# Reading a minibinder's interface with IraP

The target is the anti-adapter protein IraP.

Target sequence: MKNLIAELLVKLAQKEEEAKELTVQVEALEIVVTALLRHMEHDAQQALIQDIEQAIDQVTPCPPVNDHDAMLLQQYLKKLLRHPRS

Starting minibinder: SLALKMLALEIIIYILARMVERGAESEEELEIIERALRIAERTVERHPEFRERLMPIVEEALRLARRKKREVRRRRQ

Structure prediction before any mutation:
Amino acid sequence: MKNLIAELLVKLAQKEEEAKELTVQVEALEIVVTALLRHMEHDAQQALIQDIEQAIDQVTPCPPVNDHDAMLLQQYLKKLLRHPRS
Amino acid sequence: SLALKMLALEIIIYILARMVERGAESEEELEIIERALRIAERTVERHPEFRERLMPIVEEALRLARRKKREVRRRRQ
């Protein structure tokens, strides 16, 4: 019993560390995407943003678990794409 | 939430691929995009639950970026 609980705690800590690494990688990629969008010419940027929004509406990665998760995905996309600083 | 991070990563890969196809015209931009796609590829490889869905997408995006970089380099010669 005590050894089993210790094994579970070690596995939980490993999963938490893996999740932290994933978060850092995704955040780094978000920064790169935002910087690339800011360097594009305005007309090219607008065309690209429209293209991406249409493609993601047609291709859902995995069926969404529920409508709430689909709404969060849409909000994430709009946040990422809407404010390239001029 | 692991599911949301996977979805975010998929969106990022799609954006990078579309930048290659429609937006990026310079060797420097394409190098940055390729490096970002390599980071995404490594992230997908480290998370087996993402691999089957996202690996083909990131690999195709990498192929496109490398091809486009060669085309841009050839045009500038």

Structures and changes in binding all come from computer prediction, with nothing measured in the lab.

## The middle of the binder's first helix

Binder M19 rests against target L36, L37 and L48. What does M19I do?

Prediction: The ranking is essentially unchanged. The shorter isoleucine keeps target L36 and L37 but loses L48. The starting design remains the current lead, which only a better-ranked mutant replaces.

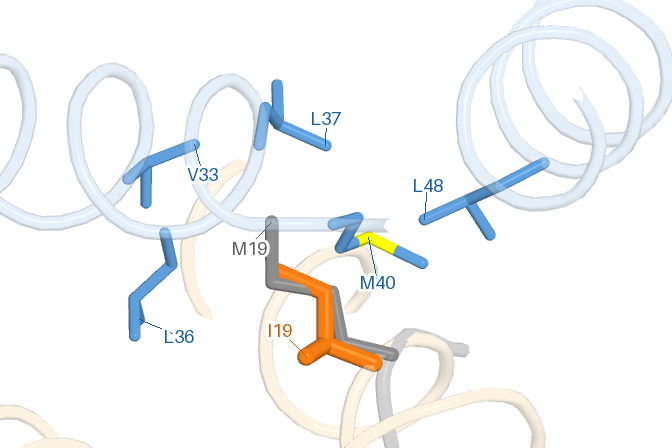
M19I near target L36, L37 and L48, with the old side chain gray, the new one orange and target residues blue. These views use one predicted model apiece and draw its polar contacts as dashes; the text goes by what most predictions agree on, which may be fewer bonds.

Binder L7 touches target P61 and L73, binder I15 touches target V33 and I52, and binder R42 has no consistent partner. How do L7T, I15P and R42Y fare together?

Prediction: They come out far behind, with no reliable bound arrangement. Proline disrupts helices and is a plausible culprit, though this mutant cannot isolate it.

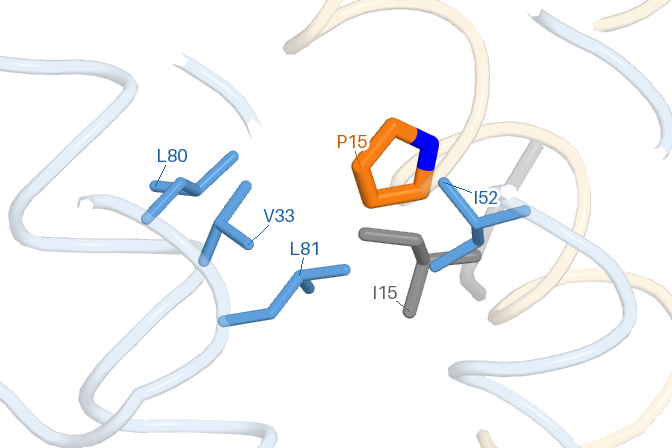
I15P with target V33, I52, L80 and L81.

Binder Y14 makes no lasting target contact. Does Y14R matter?

Prediction: It ranks better and becomes the current lead. The arginine only grazes target V59, but binder L4 and A8 gain target L73, and binder L7 gains target A70. The benefit may come indirectly, from how the helix sits.

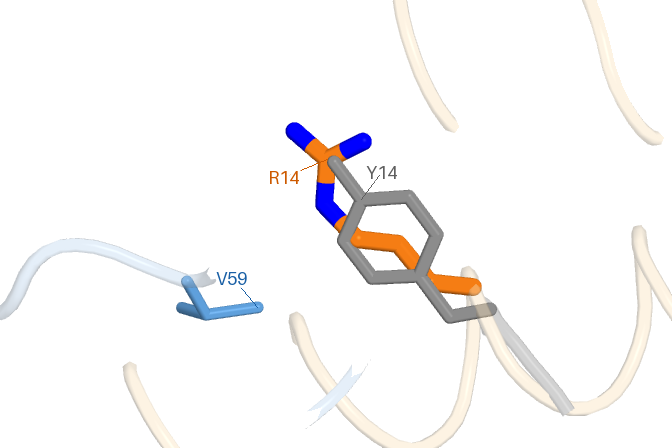
Y14R beside target V59.

## The polar rim and neighboring core

In the binder's third helix, R53 hydrogen-bonds to the backbone of target T60 and lies against C62. What about R53H?

Prediction: The modelled interface deteriorates. Histidine keeps target C62 but loses the hydrogen bond, probably for lack of reach.

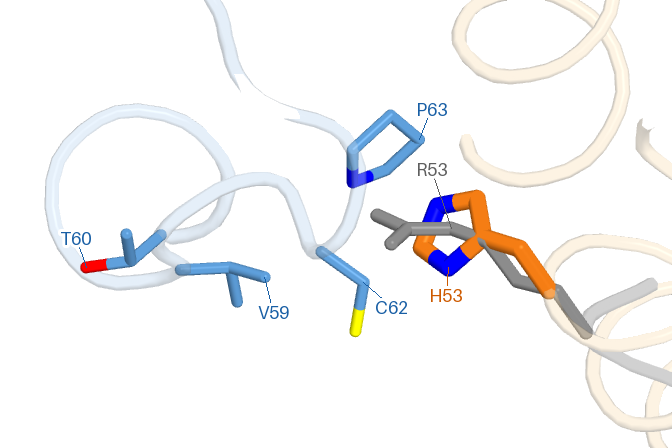
R53H with target T60 and C62.

Binder I15 meets target V33 and I52, binder R22 forms a salt bridge with target D51, and binder E29 hydrogen-bonds to target H39. What follows from I15L, R22L and E29K?

Prediction: The mutant ranks worse. Binder L15 trades target V33 for L48, binder L22 also meets L48, and binder K29 merely brushes target L36 and H39. Both polar links vanish, which may contribute, but the changes cannot be judged separately.

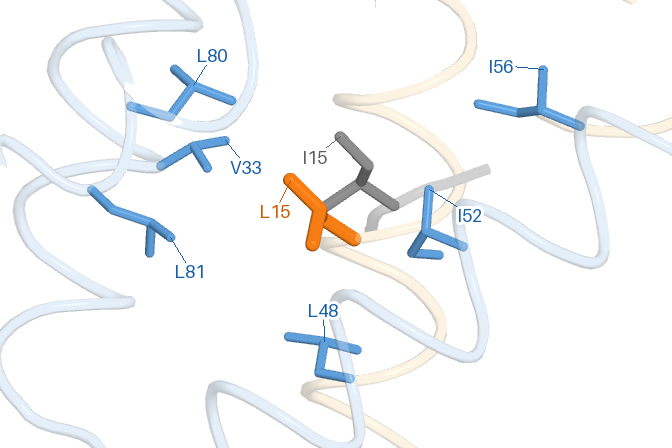
I15L with target V33, L48 and I52.

Binder I12, in the first helix, sits against target L29. What is the effect of I12Q?

Prediction: The predicted effect is strongly negative, leaving no dependable placement. A polar amide probably suits this hydrophobic spot poorly.

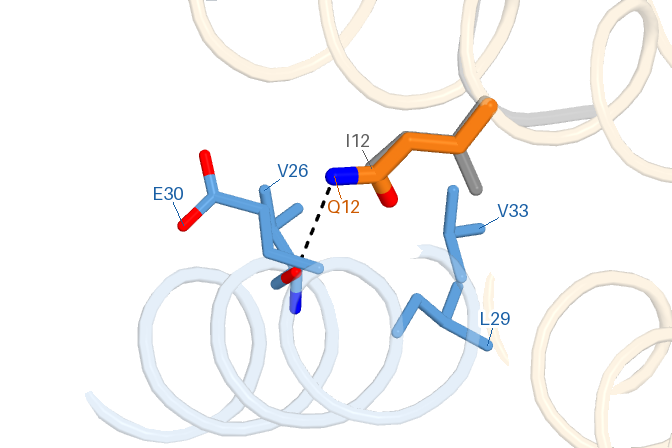
I12Q with target V26, L29, E30 and V33.

Binder R22 pairs with the negative charge of target D51. How does R22Y compare?

Prediction: It comes out behind. Tyrosine still touches target D51 but cannot form a salt bridge. Leucine also lost that bridge, so the positive charge appears useful.

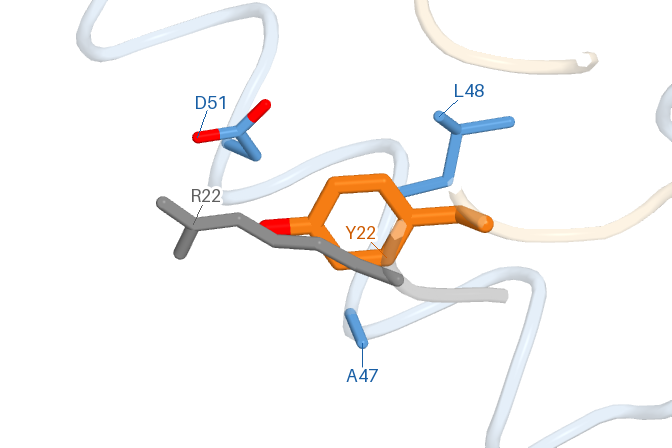
R22Y with target L48 and D51.

## The hydrophobic face and the patch at target T23

In the current lead, binder M19 contacts target V33, L36, L37 and M40. What does M19I do now that Y14R is present?

Prediction: It comes out ahead and is carried forward. Isoleucine retains only target L37, so the contacts do not explain the gain. Its earlier neutral result suggests that a change's value can depend on the surrounding design.

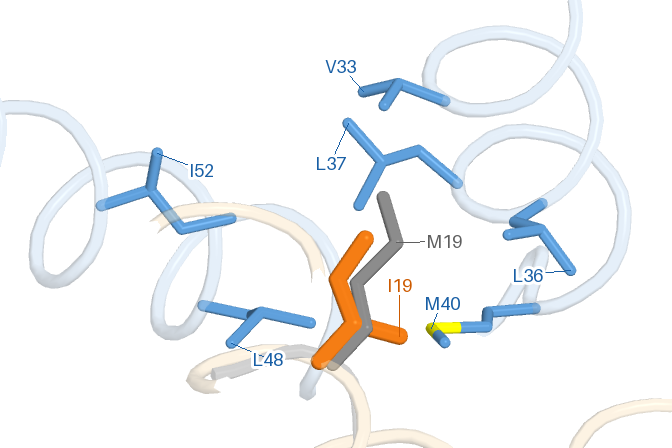
M19I with target V33, L36, L37 and M40.

Near the start of the first helix, binder K5 lies along target L22 and T23, hydrogen-bonding to T23. Where does K5W land?

Prediction: It ranks far worse. Tryptophan keeps both neighbors and adds target V26, but the hydrogen bond disappears. Extra hydrophobic contact apparently cannot replace what lysine offers.

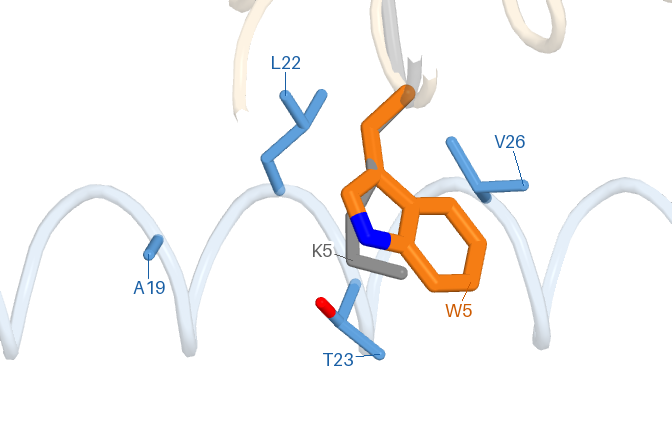
K5W with target L22, T23 and V26.

Binder I33, in the second helix, leans on target L36. How does I33F fare?

Prediction: The modelled interface deteriorates sharply, and the binder has no convincing position. The rigid ring may be too bulky for this space.

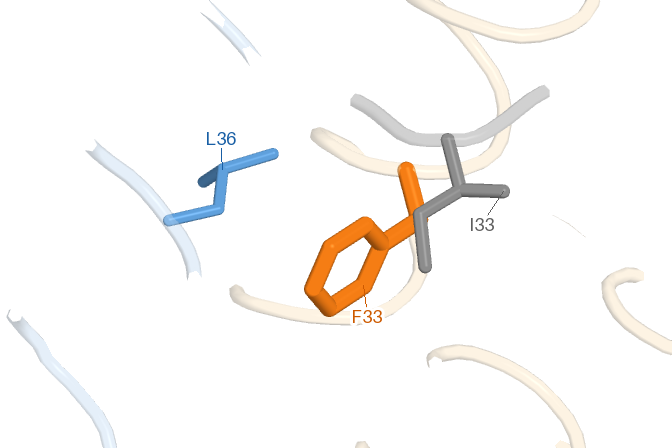
I33F beside target L36.

Binder I12 contacts target L29. What happens with I12V?

Prediction: The change is predicted to be harmful, though less so than glutamine. Valine still meets target L29 but, being one carbon smaller, probably fills the space less well.

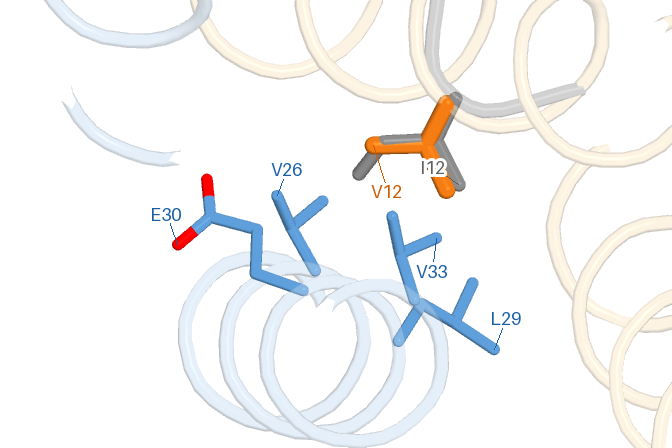
I12V with target V26, L29 and V33.

And K5I, at the binder lysine that touches target L22 and hydrogen-bonds to T23?

Prediction: It falls far behind. Isoleucine meets target A19 and L22 and loses T23. Both hydrophobic replacements give up the hydrogen bond, suggesting a preference for a long side chain with a polar tip.

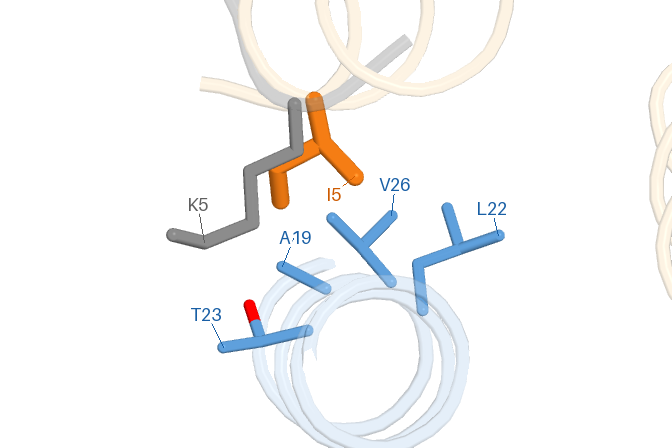
K5I with target A19, L22 and T23.

## The binder's second helix alongside its first

Binder T43 rests on target Q25 and hydrogen-bonds to it. What does T43E bring?

Prediction: It ranks much worse, with no trustworthy bound structure. A negative charge may be unwelcome near target E21 and the hydrophobic L22.

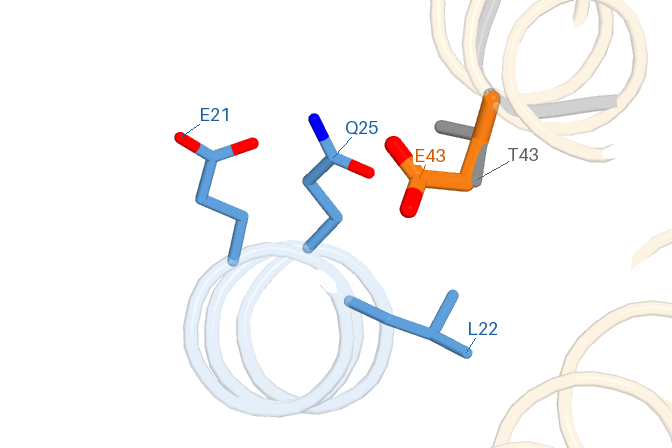
T43E laid onto the earlier design's pose, with target E21, L22 and Q25.

Binder I15 sits against target V33 and I52. What comes of I15G?

Prediction: The predicted effect is severely negative, and the binder's placement becomes uncertain. Glycine removes the side chain and favors helices poorly, so both packing and fold may suffer.

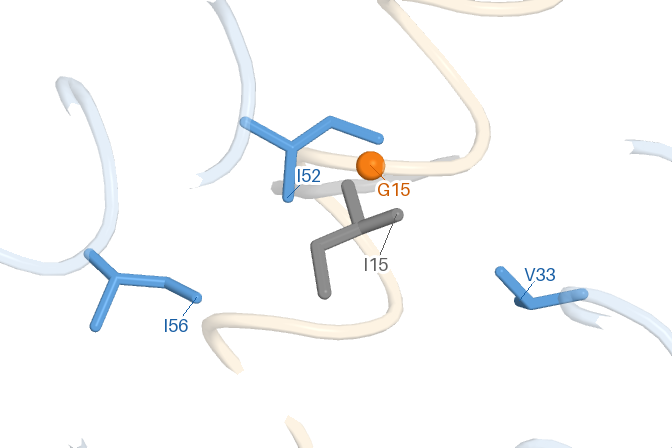
I15G with target V33, I52 and I56.

Binder R14 grazes target V59, binder E29 hydrogen-bonds to target H39, and binder A36 lightly touches target L29 and V32. How do R14A, E29R and A36L rank together?

Prediction: They trail by a wide margin, yielding no credible complex. Losing the helpful arginine, reversing a charge or crowding the interface could each contribute.

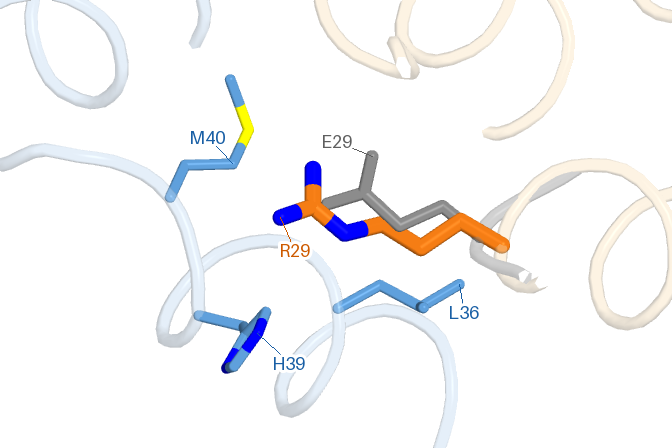
E29R with target L36, H39 and M40.

Binder R18 touches target D51, I52 and A55, forming a salt bridge with D51. Binder T43 hydrogen-bonds to target Q25, while binder E52 has no regular partner. What about R18V, T43I and E52R?

Prediction: The modelled interface improves, and all three enter the current lead. Binder V18 keeps target D51 and I52, binder I43 meets target L22 and Q25, and binder R52 still lacks a partner. Binder I19 gains target I52, and binder E29 exchanges its hydrogen bond for contact with target L36. Better hydrophobic packing may outweigh the lost polar bonds, but no single change can take the credit.

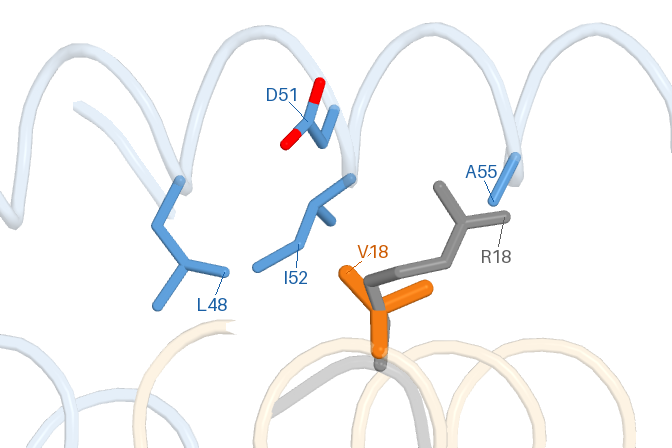
R18V with target D51, I52 and A55.

## Around target I52, V59 and H39

Binder I15 now contacts target V33, I52 and I56. How does I15N compare?

Prediction: It ranks far worse. Asparagine keeps only target I52, and burying its amide is probably costly. Like glycine, it points to a need for hydrophobic bulk here.

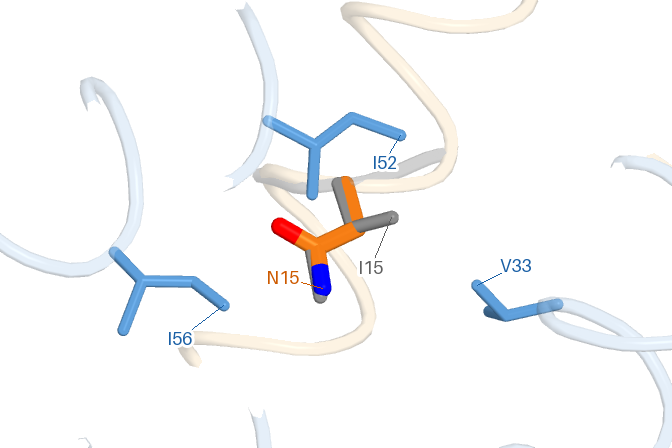
I15N with target V33, I52 and I56.

Binder E10 just brushes target V59. What does E10I do?

Prediction: It is predicted to be very harmful. Isoleucine does settle against target V59, but binder I11 loses that contact, binder L7 loses target A70, and binder A8 loses target L73. The new contact may come at its neighbors' expense.

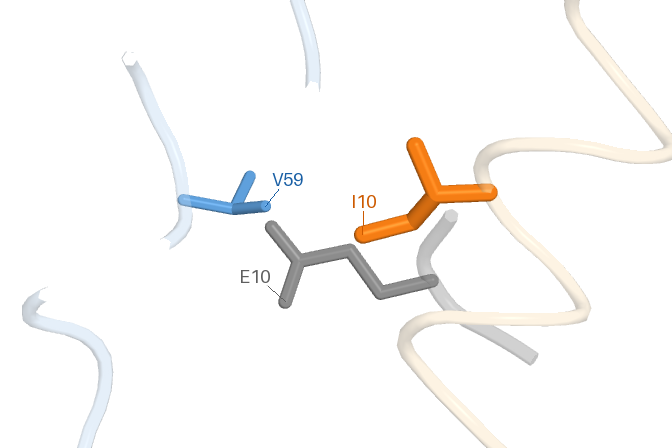
E10I beside target V59.

Binder L2 and R46 lightly touch target L22 and E21, respectively, and binder E29 rests on target L36. What results from L2V, E29K and R46E?

Prediction: The mutant comes out behind. Binder V2 still grazes target L22, and binder K29 hydrogen-bonds to the backbone of target H39. Binder E46 lies near target E16, where repulsion may hurt, though its share is unknown.

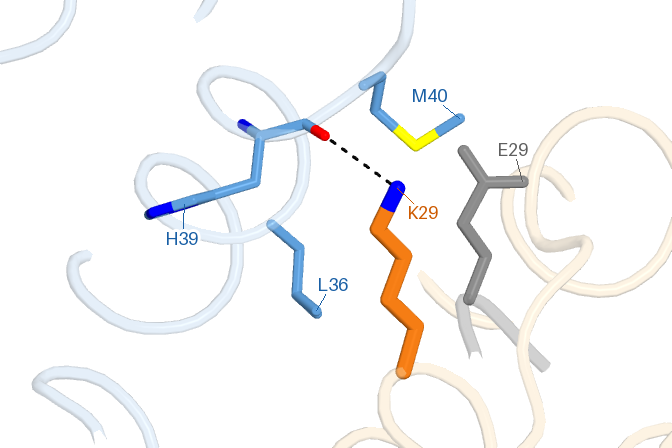
E29K with target L36, H39 and M40.

## The whole interface

The best design carries Y14R, R18V, M19I, T43I and E52R. It ranks far better than the start, with a confidently predicted interface.

Its sequence: SLALKMLALEIIIRILAVIVERGAESEEELEIIERALRIAERIVERHPEFRRRLMPIVEEALRLARRKKREVRRRRQ

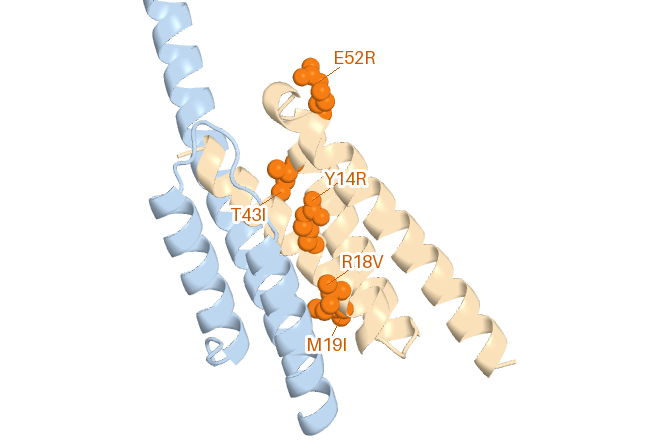
The final complex, target pale blue and binder pale orange, with side chains that differ from the start as orange spheres.

The predictions favor a hydrophobic core with close-fitting side chains: isoleucine at binder 12 against target L29, at 15 against target V33, I52 and I56, and at 33 against target L36. Binder L4, L7, A8 and I11 extend this surface over target L73, though none was changed alone. Isoleucine at binder 19 is favored once R14 is present, while V18 and I43 are supported only as a group with R52.

At the rim, they favor keeping binder K5 beside target L22 and T23, binder R22 paired with target D51, and binder R53 reaching the backbone of target T60. Binder E10 and R14 also appear valuable despite little direct contact.

They disfavor polar or smaller residues at binder 12 and 15, phenylalanine at 33, glutamate at 43, and hydrophobic replacements at 5 and 10, even when those add a contact.